Mutating a nanobody against the toxin RelE

The target is the bacterial addiction module toxin RelE: MLKLIVTKQFESDFKKIPLEIKKITEIFLNSLKENPFDDNLKIKKLKGLNGNYWRLKVNFHYRLIYSITKDSIILHRIRHRKDIYRDF

The starting binder is a nanobody, numbered sequentially along its chain: EVQLVESGGGLVQAGGSLRLSCAASGFTISNYLATWYRQAPGKEREWVAAIAPNGNTAYADSVKGRFTISRDNSKNTVYLQMNSLKPEDTAVYYCNVNNTDPDEPDVQYWGQGTQVTVSS

Backbone model:
Amino acid sequence: MLKLIVTKQFESDFKKIPLEIKKITEIFLNSLKENPFDDNLKIKKLKGLNGNYWRLKVNFHYRLIYSITKDSIILHRIRHRKDIYRDF
Amino acid sequence: EVQLVESGGGLVQAGGSLRLSCAASGFTISNYLATWYRQAPGKEREWVAAIAPNGNTAYADSVKGRFTISRDNSKNTVYLQMNSLKPEDTAVYYCNVNNTDPDEPDVQYWGQGTQVTVSS
Repeated sequence: MLKLIVTKQFESDFKKIPLEIKKITEIFLNSLKENPFDDNLKIKKLKGLNGNYWRLKVNFHYRLIYSITKDSIILHRIRHRKDIYRDF
Repeated sequence: EVQLVESGGGLVQAGGSLRLSCAASGFTISNYLATWYRQAPGKEREWVAAIAPNGNTAYADSVKGRFTISRDNSKNTVYLQMNSLKPEDTAVYYCNVNNTDPDEPDVQYWGQGTQVTVSS
């Protein structure tokens, strides 16, 4: 089971999102820890970025950006889809 | 034609149970995040529960332990089993689904709602 590493940016983002989105995000984080490449996880690799970044659709409005290392999932952002790439 | 239709609402006494259904037609629900919301008169819409395509679930604190969300992809339907109902559960219950597949268009659908009334 992979370890979650929370960045400052993710921590700040997580405090701002609605409780519903926090709860749904935790569903997906638990799935990523078990197997980040599970076929039932609909993930997208972000091209043009160094650092092996991935995106997951939390719901219609919200997106999660993370990276995968050998033993960890590094959480970068959780934001509304209109703001997910702002200053990234 | 694409539709998402809730059913199973009604009048029930406190402590009773109801099962809501959310049936999809015109599209396949298997890759969708499904969510139940409720709205009582004069109040804001409240999130109730969600189920991801992989079957993992989340619940609002006010319903955890009493409500169970589930899905049956063979029937293209999502359910909300509501036990130990209280008068404060009285609301119109809405089903929402959104497509989680990044290779598909961003799409969501709403049902028109089903009334649940819990009498004391």

All structures and binding changes here are computed predictions, with nothing measured at the bench.

Q: If we built the D106->Q variant, in the binder's CDR3 loop, would it be expected to outbind the starting design?

A: Probably not; it is predicted to fall short. D106 forms salt bridges with the target's K57, R63 and R81. Neutral glutamine manages hydrogen bonds to K57 and R63 and rests against F60. The binder's D103 gains a salt bridge to the target's K44, but that apparently cannot replace an acid in this positive cluster.

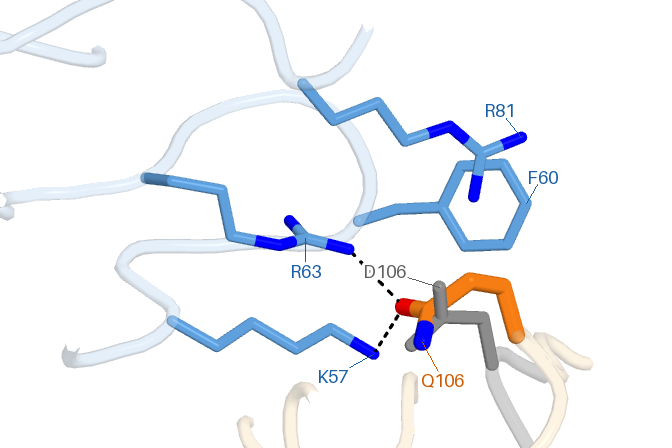
D106->Q beside the target's K57, F60, R63 and R81, with the old side chain gray, the new one orange and target residues blue. Here and below, any dashes link polar atoms that lie close in one sampled model; a bond that most other predictions lack is treated as absent in the text.

Q: Would you keep or drop a D106->V variant?

A: Drop it; predicted binding suffers badly. Valine offers neither charge nor side-chain hydrogen bonds to the target's K57, R63 and R81. The model cannot place this variant with confidence, so its contacts are unknown.

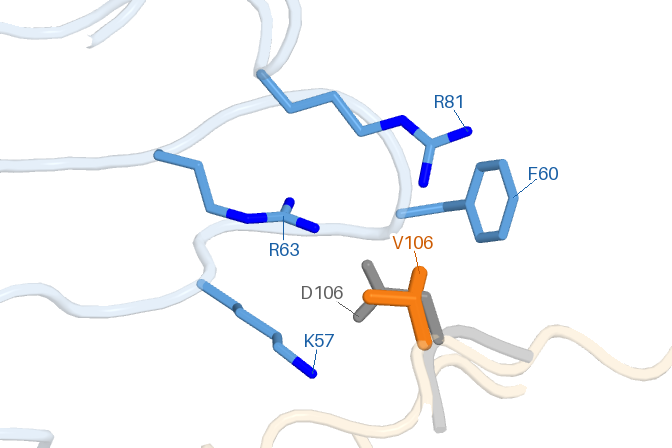
D106->V with the target's K57, F60, R63 and R81.

Q: What would you expect N56->R, in CDR2, to do to binding?

A: Probably strengthen it. N56 lies against the target's I27 and hydrogen-bonds to S31. Arginine preserves both contacts, extends along the helix to touch N30, and forms a salt bridge with E34. Its length and positive tip likely let it reach an acid that asparagine cannot. This variant becomes the working design.

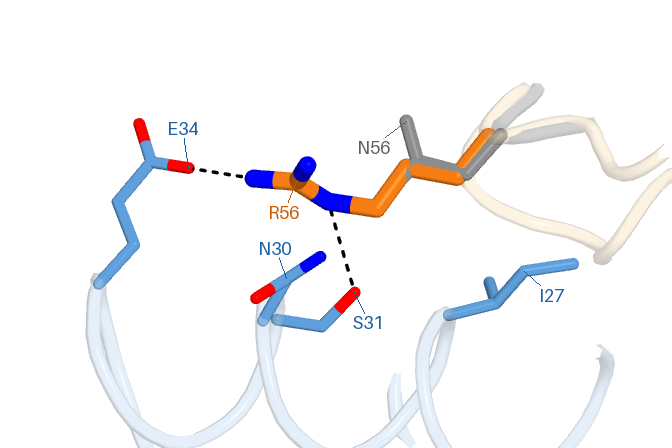
N56->R with the target's I27, N30, S31 and E34.

Q: Would a variant with A58->V, also in CDR2, beat the working design?

A: Probably not; its predicted binding is weaker. A58 sits against K23 and I27 on the target's helix, and valine touches I24 as well. More contact need not mean a better fit, and the branched side chain may crowd a spot that alanine already fills.

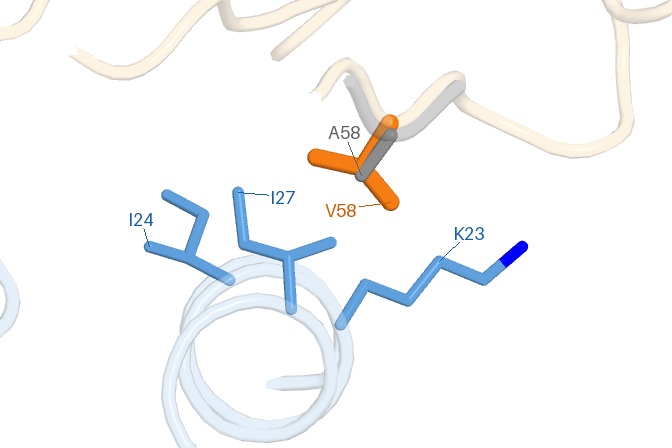
A58->V with the target's K23, I24 and I27.

Q: Is N98->L, in CDR3, a mutation to keep or drop?

A: Drop it; modelled binding suffers. Leucine meets the same target loop residues as asparagine, N59 and F60, while the binder's L33 loses touch with the target's I24. Leucine might seem a natural partner for an aromatic ring, but its bulk may nudge the surrounding interface out of place.

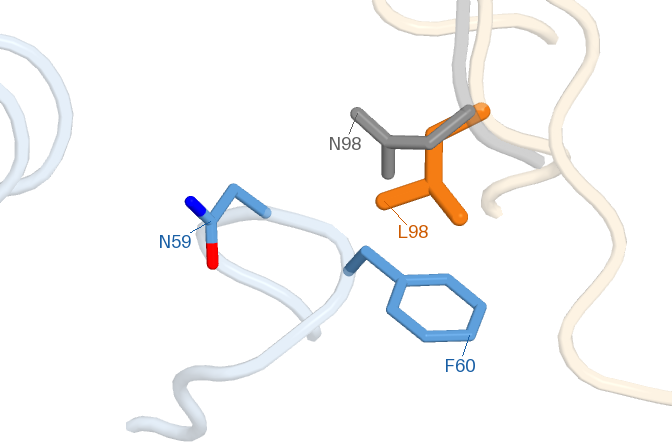
N98->L with the target's N59 and F60.

Q: How would you expect Q108->N, in CDR3, to affect binding?

A: It is predicted to weaken it greatly. Both residues lie against the target's F60, and asparagine carries the same amide on a chain one carbon shorter. Reach may matter here, but the contacts do not explain so large a loss.

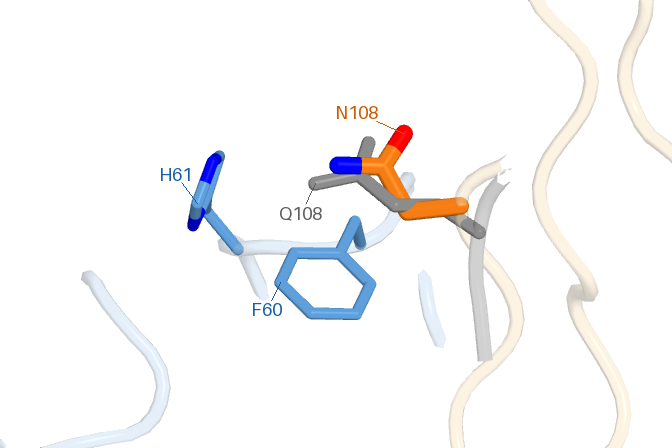
Q108->N with the target's F60 and H61.

Q: Suppose we made the D106->E variant. Would it outdo the working design?

A: Probably not; it is computed to bind less well. Glutamate preserves the salt bridges to the target's K57, R63 and R81, but gives up the contact that D106 makes with F60 in the working design. The binder's D101 also loses a backbone hydrogen bond to K57. Charge alone seems insufficient, and the longer side chain may displace the loop.

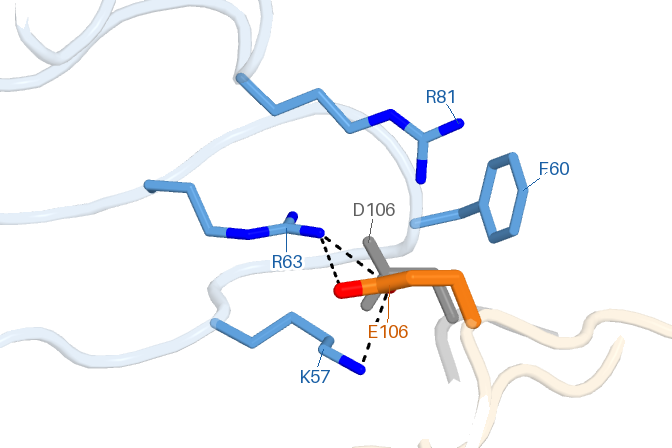
D106->E with the target's K57, F60, R63 and R81.

Q: Would you keep or drop Y59->F, in CDR2?

A: Either way; predicted binding hardly shifts. Y59 makes a backbone hydrogen bond to the target's K23, whereas phenylalanine only grazes that residue. The binder's D106 also slips off the target's F60. The tyrosine hydroxyl appears to matter little, and without a gain the working design stays as it is.

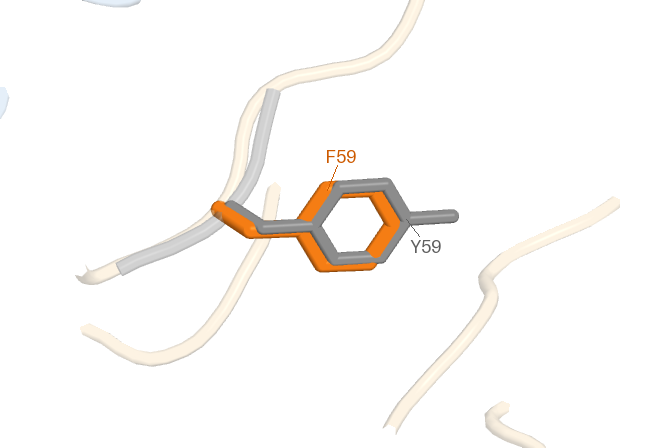
Y59->F, with no target residue close enough to be drawn.

Q: What should we expect N98->S to do to binding strength?

A: Probably increase it. Serine stays against the target's F60 and gives up asparagine's contact with N59. Since leucine fares worse here and serine better, a small side chain may let CDR3 settle more comfortably against the target's loop. The working design now carries both N56->R and N98->S.

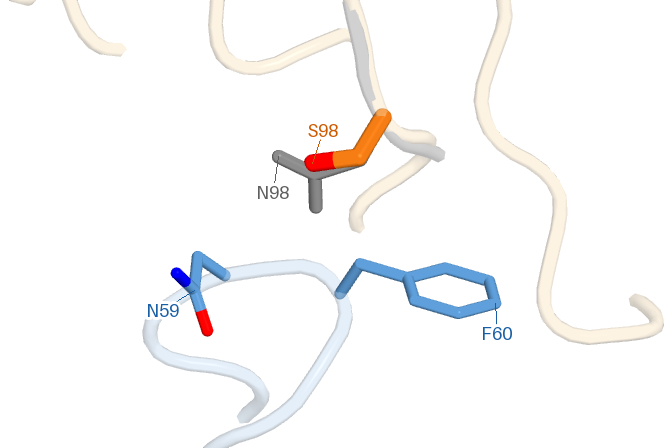
N98->S with the target's N59 and F60.

Q: If P102->E were built into CDR3, would that variant beat the working design?

A: Probably not; the two are predicted to be even. Proline rests on the target's K42 and K44. Glutamate forms a salt bridge with R55, hydrogen-bonds to the backbone of K57, pairs backbone to backbone with K42, and touches I43, K44 and L56. Meanwhile the binder's N31 and T100 leave K42 as D101 moves onto it. Those losses, along with the loss of proline's rigidity, may cancel the gains, and P102 stays.

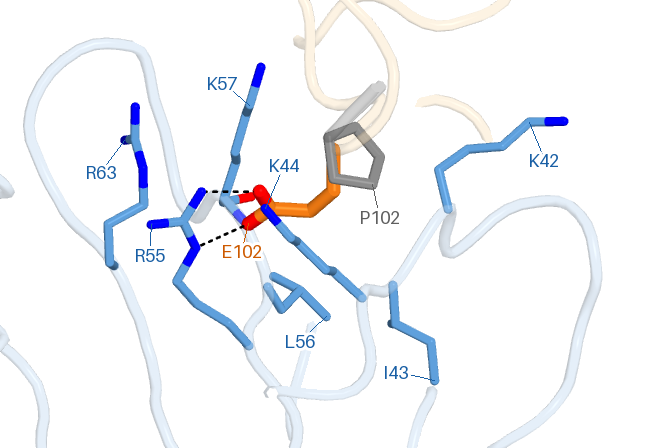
P102->E with the target's K42, I43, K44, R55, L56, K57 and R63.

Q: Should the CDR3 mutation D103->N be kept or dropped?

A: Either would do; modelled binding is about the same. Neither residue has a lasting contact with the target, which probably makes this charge dispensable. The binder's D106 fits less closely against the target's R81, at no evident cost. D103 remains.

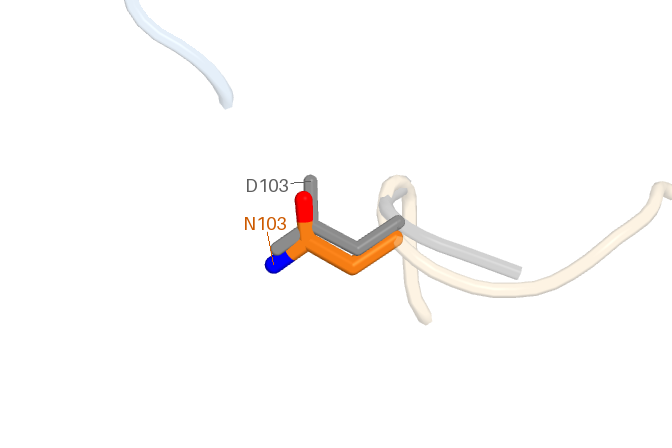
D103->N, with no target residue near enough to appear.

Q: What effect on binding, if any, would you expect from V107->T in CDR3?

A: Probably none. Valine and threonine are similar in shape, and each only brushes the target's F60, so the new hydroxyl likely has little to act on. The binder's D106 again eases away from the target's R81. The mutation is not carried forward.

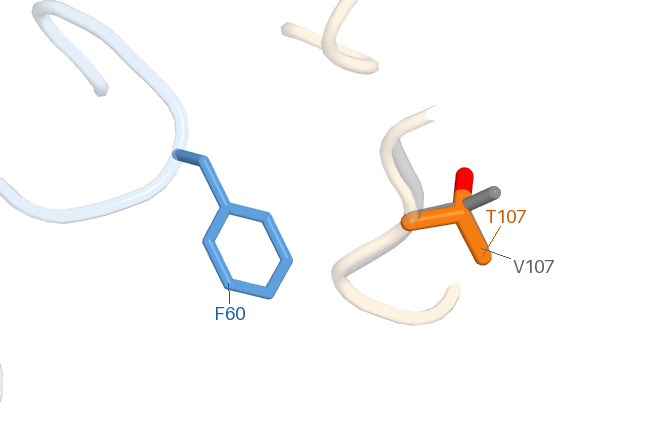
V107->T with the target's F60.

Q: Would a T100->V variant, also in CDR3, bind better than the working design?

A: Probably not; the prediction is a tie. Threonine lies against the target's K42, while valine contacts K57 instead, and the binder's N31 gains a hydrogen bond to K42. This looks like an even trade between lysines, so T100 stays.

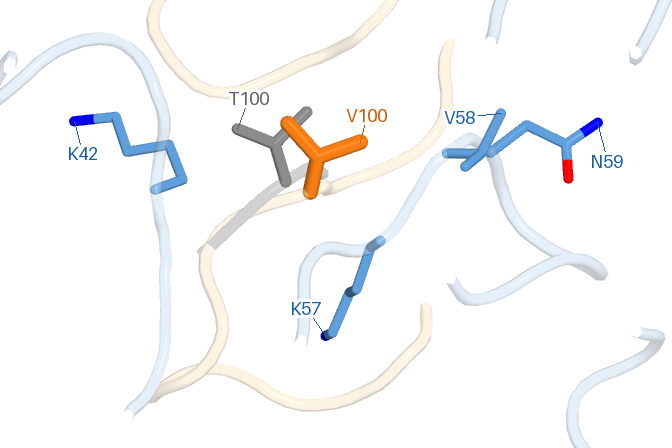
T100->V with the target's K42, K57, V58 and N59.

Q: With R56 and S98 now in the binder, would you keep or drop D106->Q?

A: Drop it; predicted binding suffers here too. Hydrogen bonds to the target's K57 and R63 replace the salt bridges, and the contacts with F60 and R81 go. The binder's N99 gains hydrogen bonds to K57, but D101 and E104 lose their backbone bonds to it. The negative charge seems just as valuable in this setting.

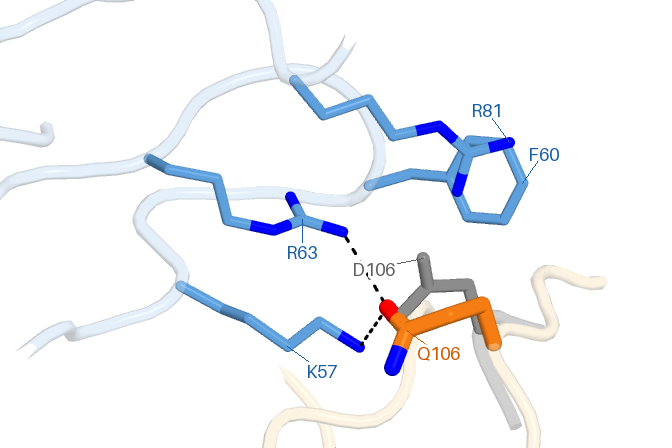
D106->Q with the target's K57, F60, R63 and R81.

Q: What would you expect A58->E to do to binding?

A: Probably weaken it. Glutamate touches the target's K23 and I27, as alanine does, but forms no salt bridge with the lysine. An unpaired charge beside isoleucine may be costly. Valine also falls short here, so limited room is the simpler inference.

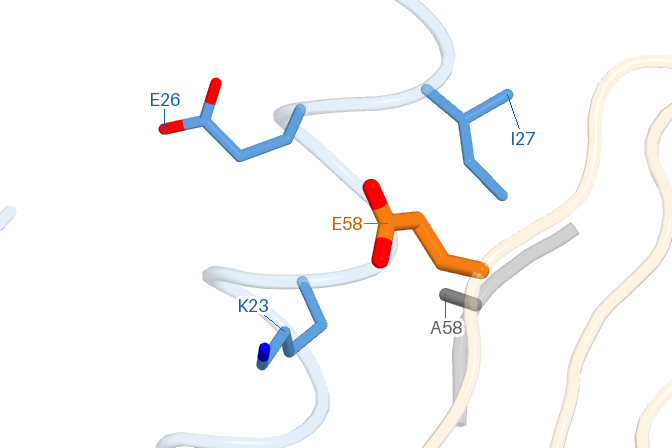
A58->E with the target's K23, E26 and I27.

Q: Assuming we made P105->R in CDR3, would the variant surpass the working design?

A: Probably not; they come out level in the model. Proline only skims the target's K57, and arginine finds no stable partner. The binder's E104 loses its backbone hydrogen bond to K57 without a clear penalty. Position 105 seems peripheral, and the proline is retained.

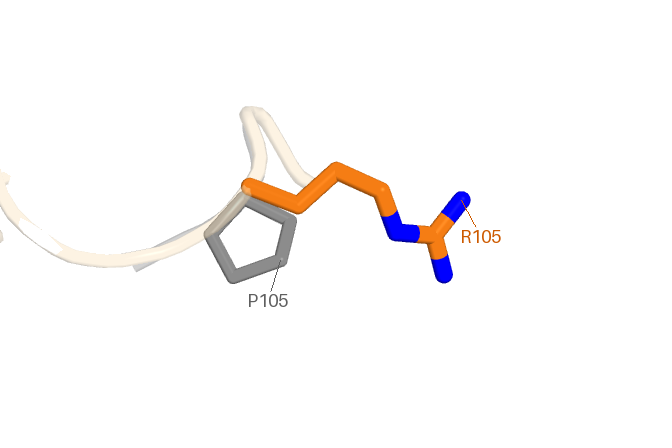
P105->R, with no target residue within drawing range.

Q: Would you keep or drop D106->V in the current working design?

A: Drop it; predicted binding falls sharply. Valine stays against the target's F60 but loses the salt bridges to K57, R63 and R81, and the binder's E104 loses its backbone bond to K57. Hydrophobic contact appears to be a poor substitute for charge pairing at this site.

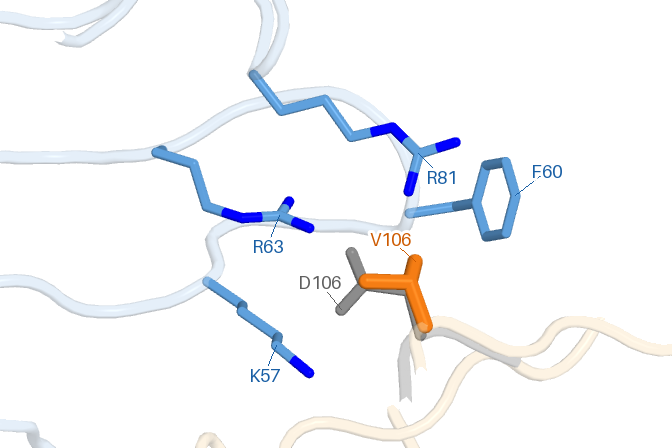
D106->V with the target's K57, F60, R63 and R81.

Q: How would you expect N54->R, in CDR2, to change binding?

A: Probably weaken it. N54 hydrogen-bonds to the target's S31 and rests on N40. Arginine keeps the N40 contact but trades the hydrogen bond for a salt bridge with D38, while the binder's D106 loosens against the target's R81. A short, well-placed hydrogen bond may be worth more than a salt bridge at the end of a flexible chain. N54 stays.

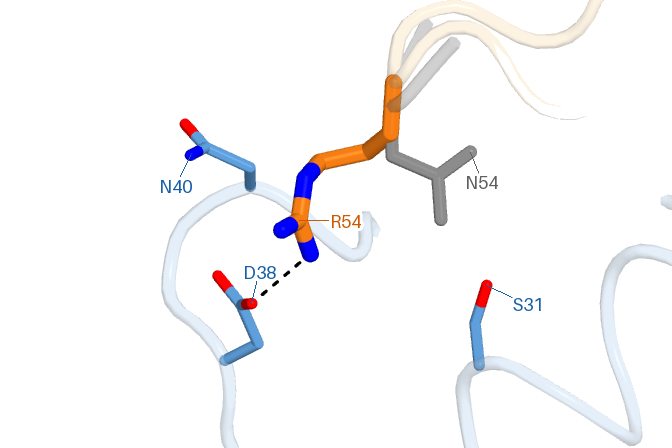
N54->R with the target's S31, D38 and N40.

The best design overall carries N56->R and N98->S. It is predicted to bind far better than the starting nanobody, and its interface is modelled with confidence.

Its sequence is: EVQLVESGGGLVQAGGSLRLSCAASGFTISNYLATWYRQAPGKEREWVAAIAPNGRTAYADSVKGRFTISRDNSKNTVYLQMNSLKPEDTAVYYCNVSNTDPDEPDVQYWGQGTQVTVSS

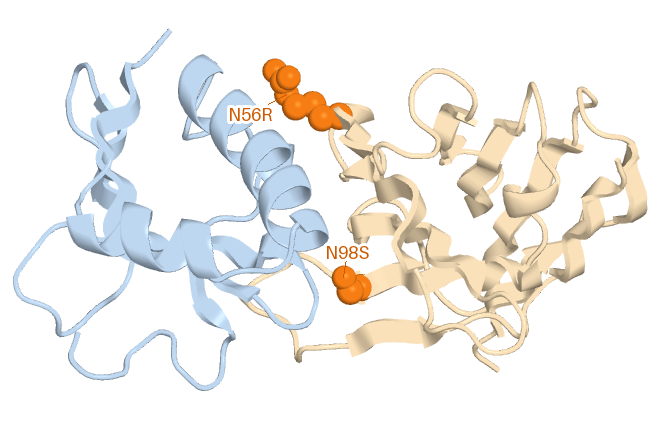
The final complex, with the target pale blue, the binder pale orange and the side chains that differ from the start as orange spheres.

So what does RelE want from a binder? The predictions favor aspartate at binder position 106, facing the target's K57, R63 and R81. Both charge and length seem to count, since glutamate and glutamine fall short and valine does much worse. Around the target's F60, they favor a small serine at binder position 98 and glutamine at 108. Avoid leucine at the former and shortening to asparagine at the latter.

Along the target's helix, the predictions favor a long, positive arginine at binder position 56 to reach E34, asparagine at 54 to bond with S31, and a compact alanine at 58 against K23 and I27. Avoid arginine at 54 and valine or glutamate at 58. The binder's L33, Y37, W47, A50, A52 and D61 also contact the target, though their preferences are untested.

Binder positions 59, 100, 102, 103, 105 and 107 each tolerate the mutation tried, with no predicted gain. Across these variants, the predictions reward side chains whose size and charge suit their site, and extra contacts alone are no guarantee of improvement.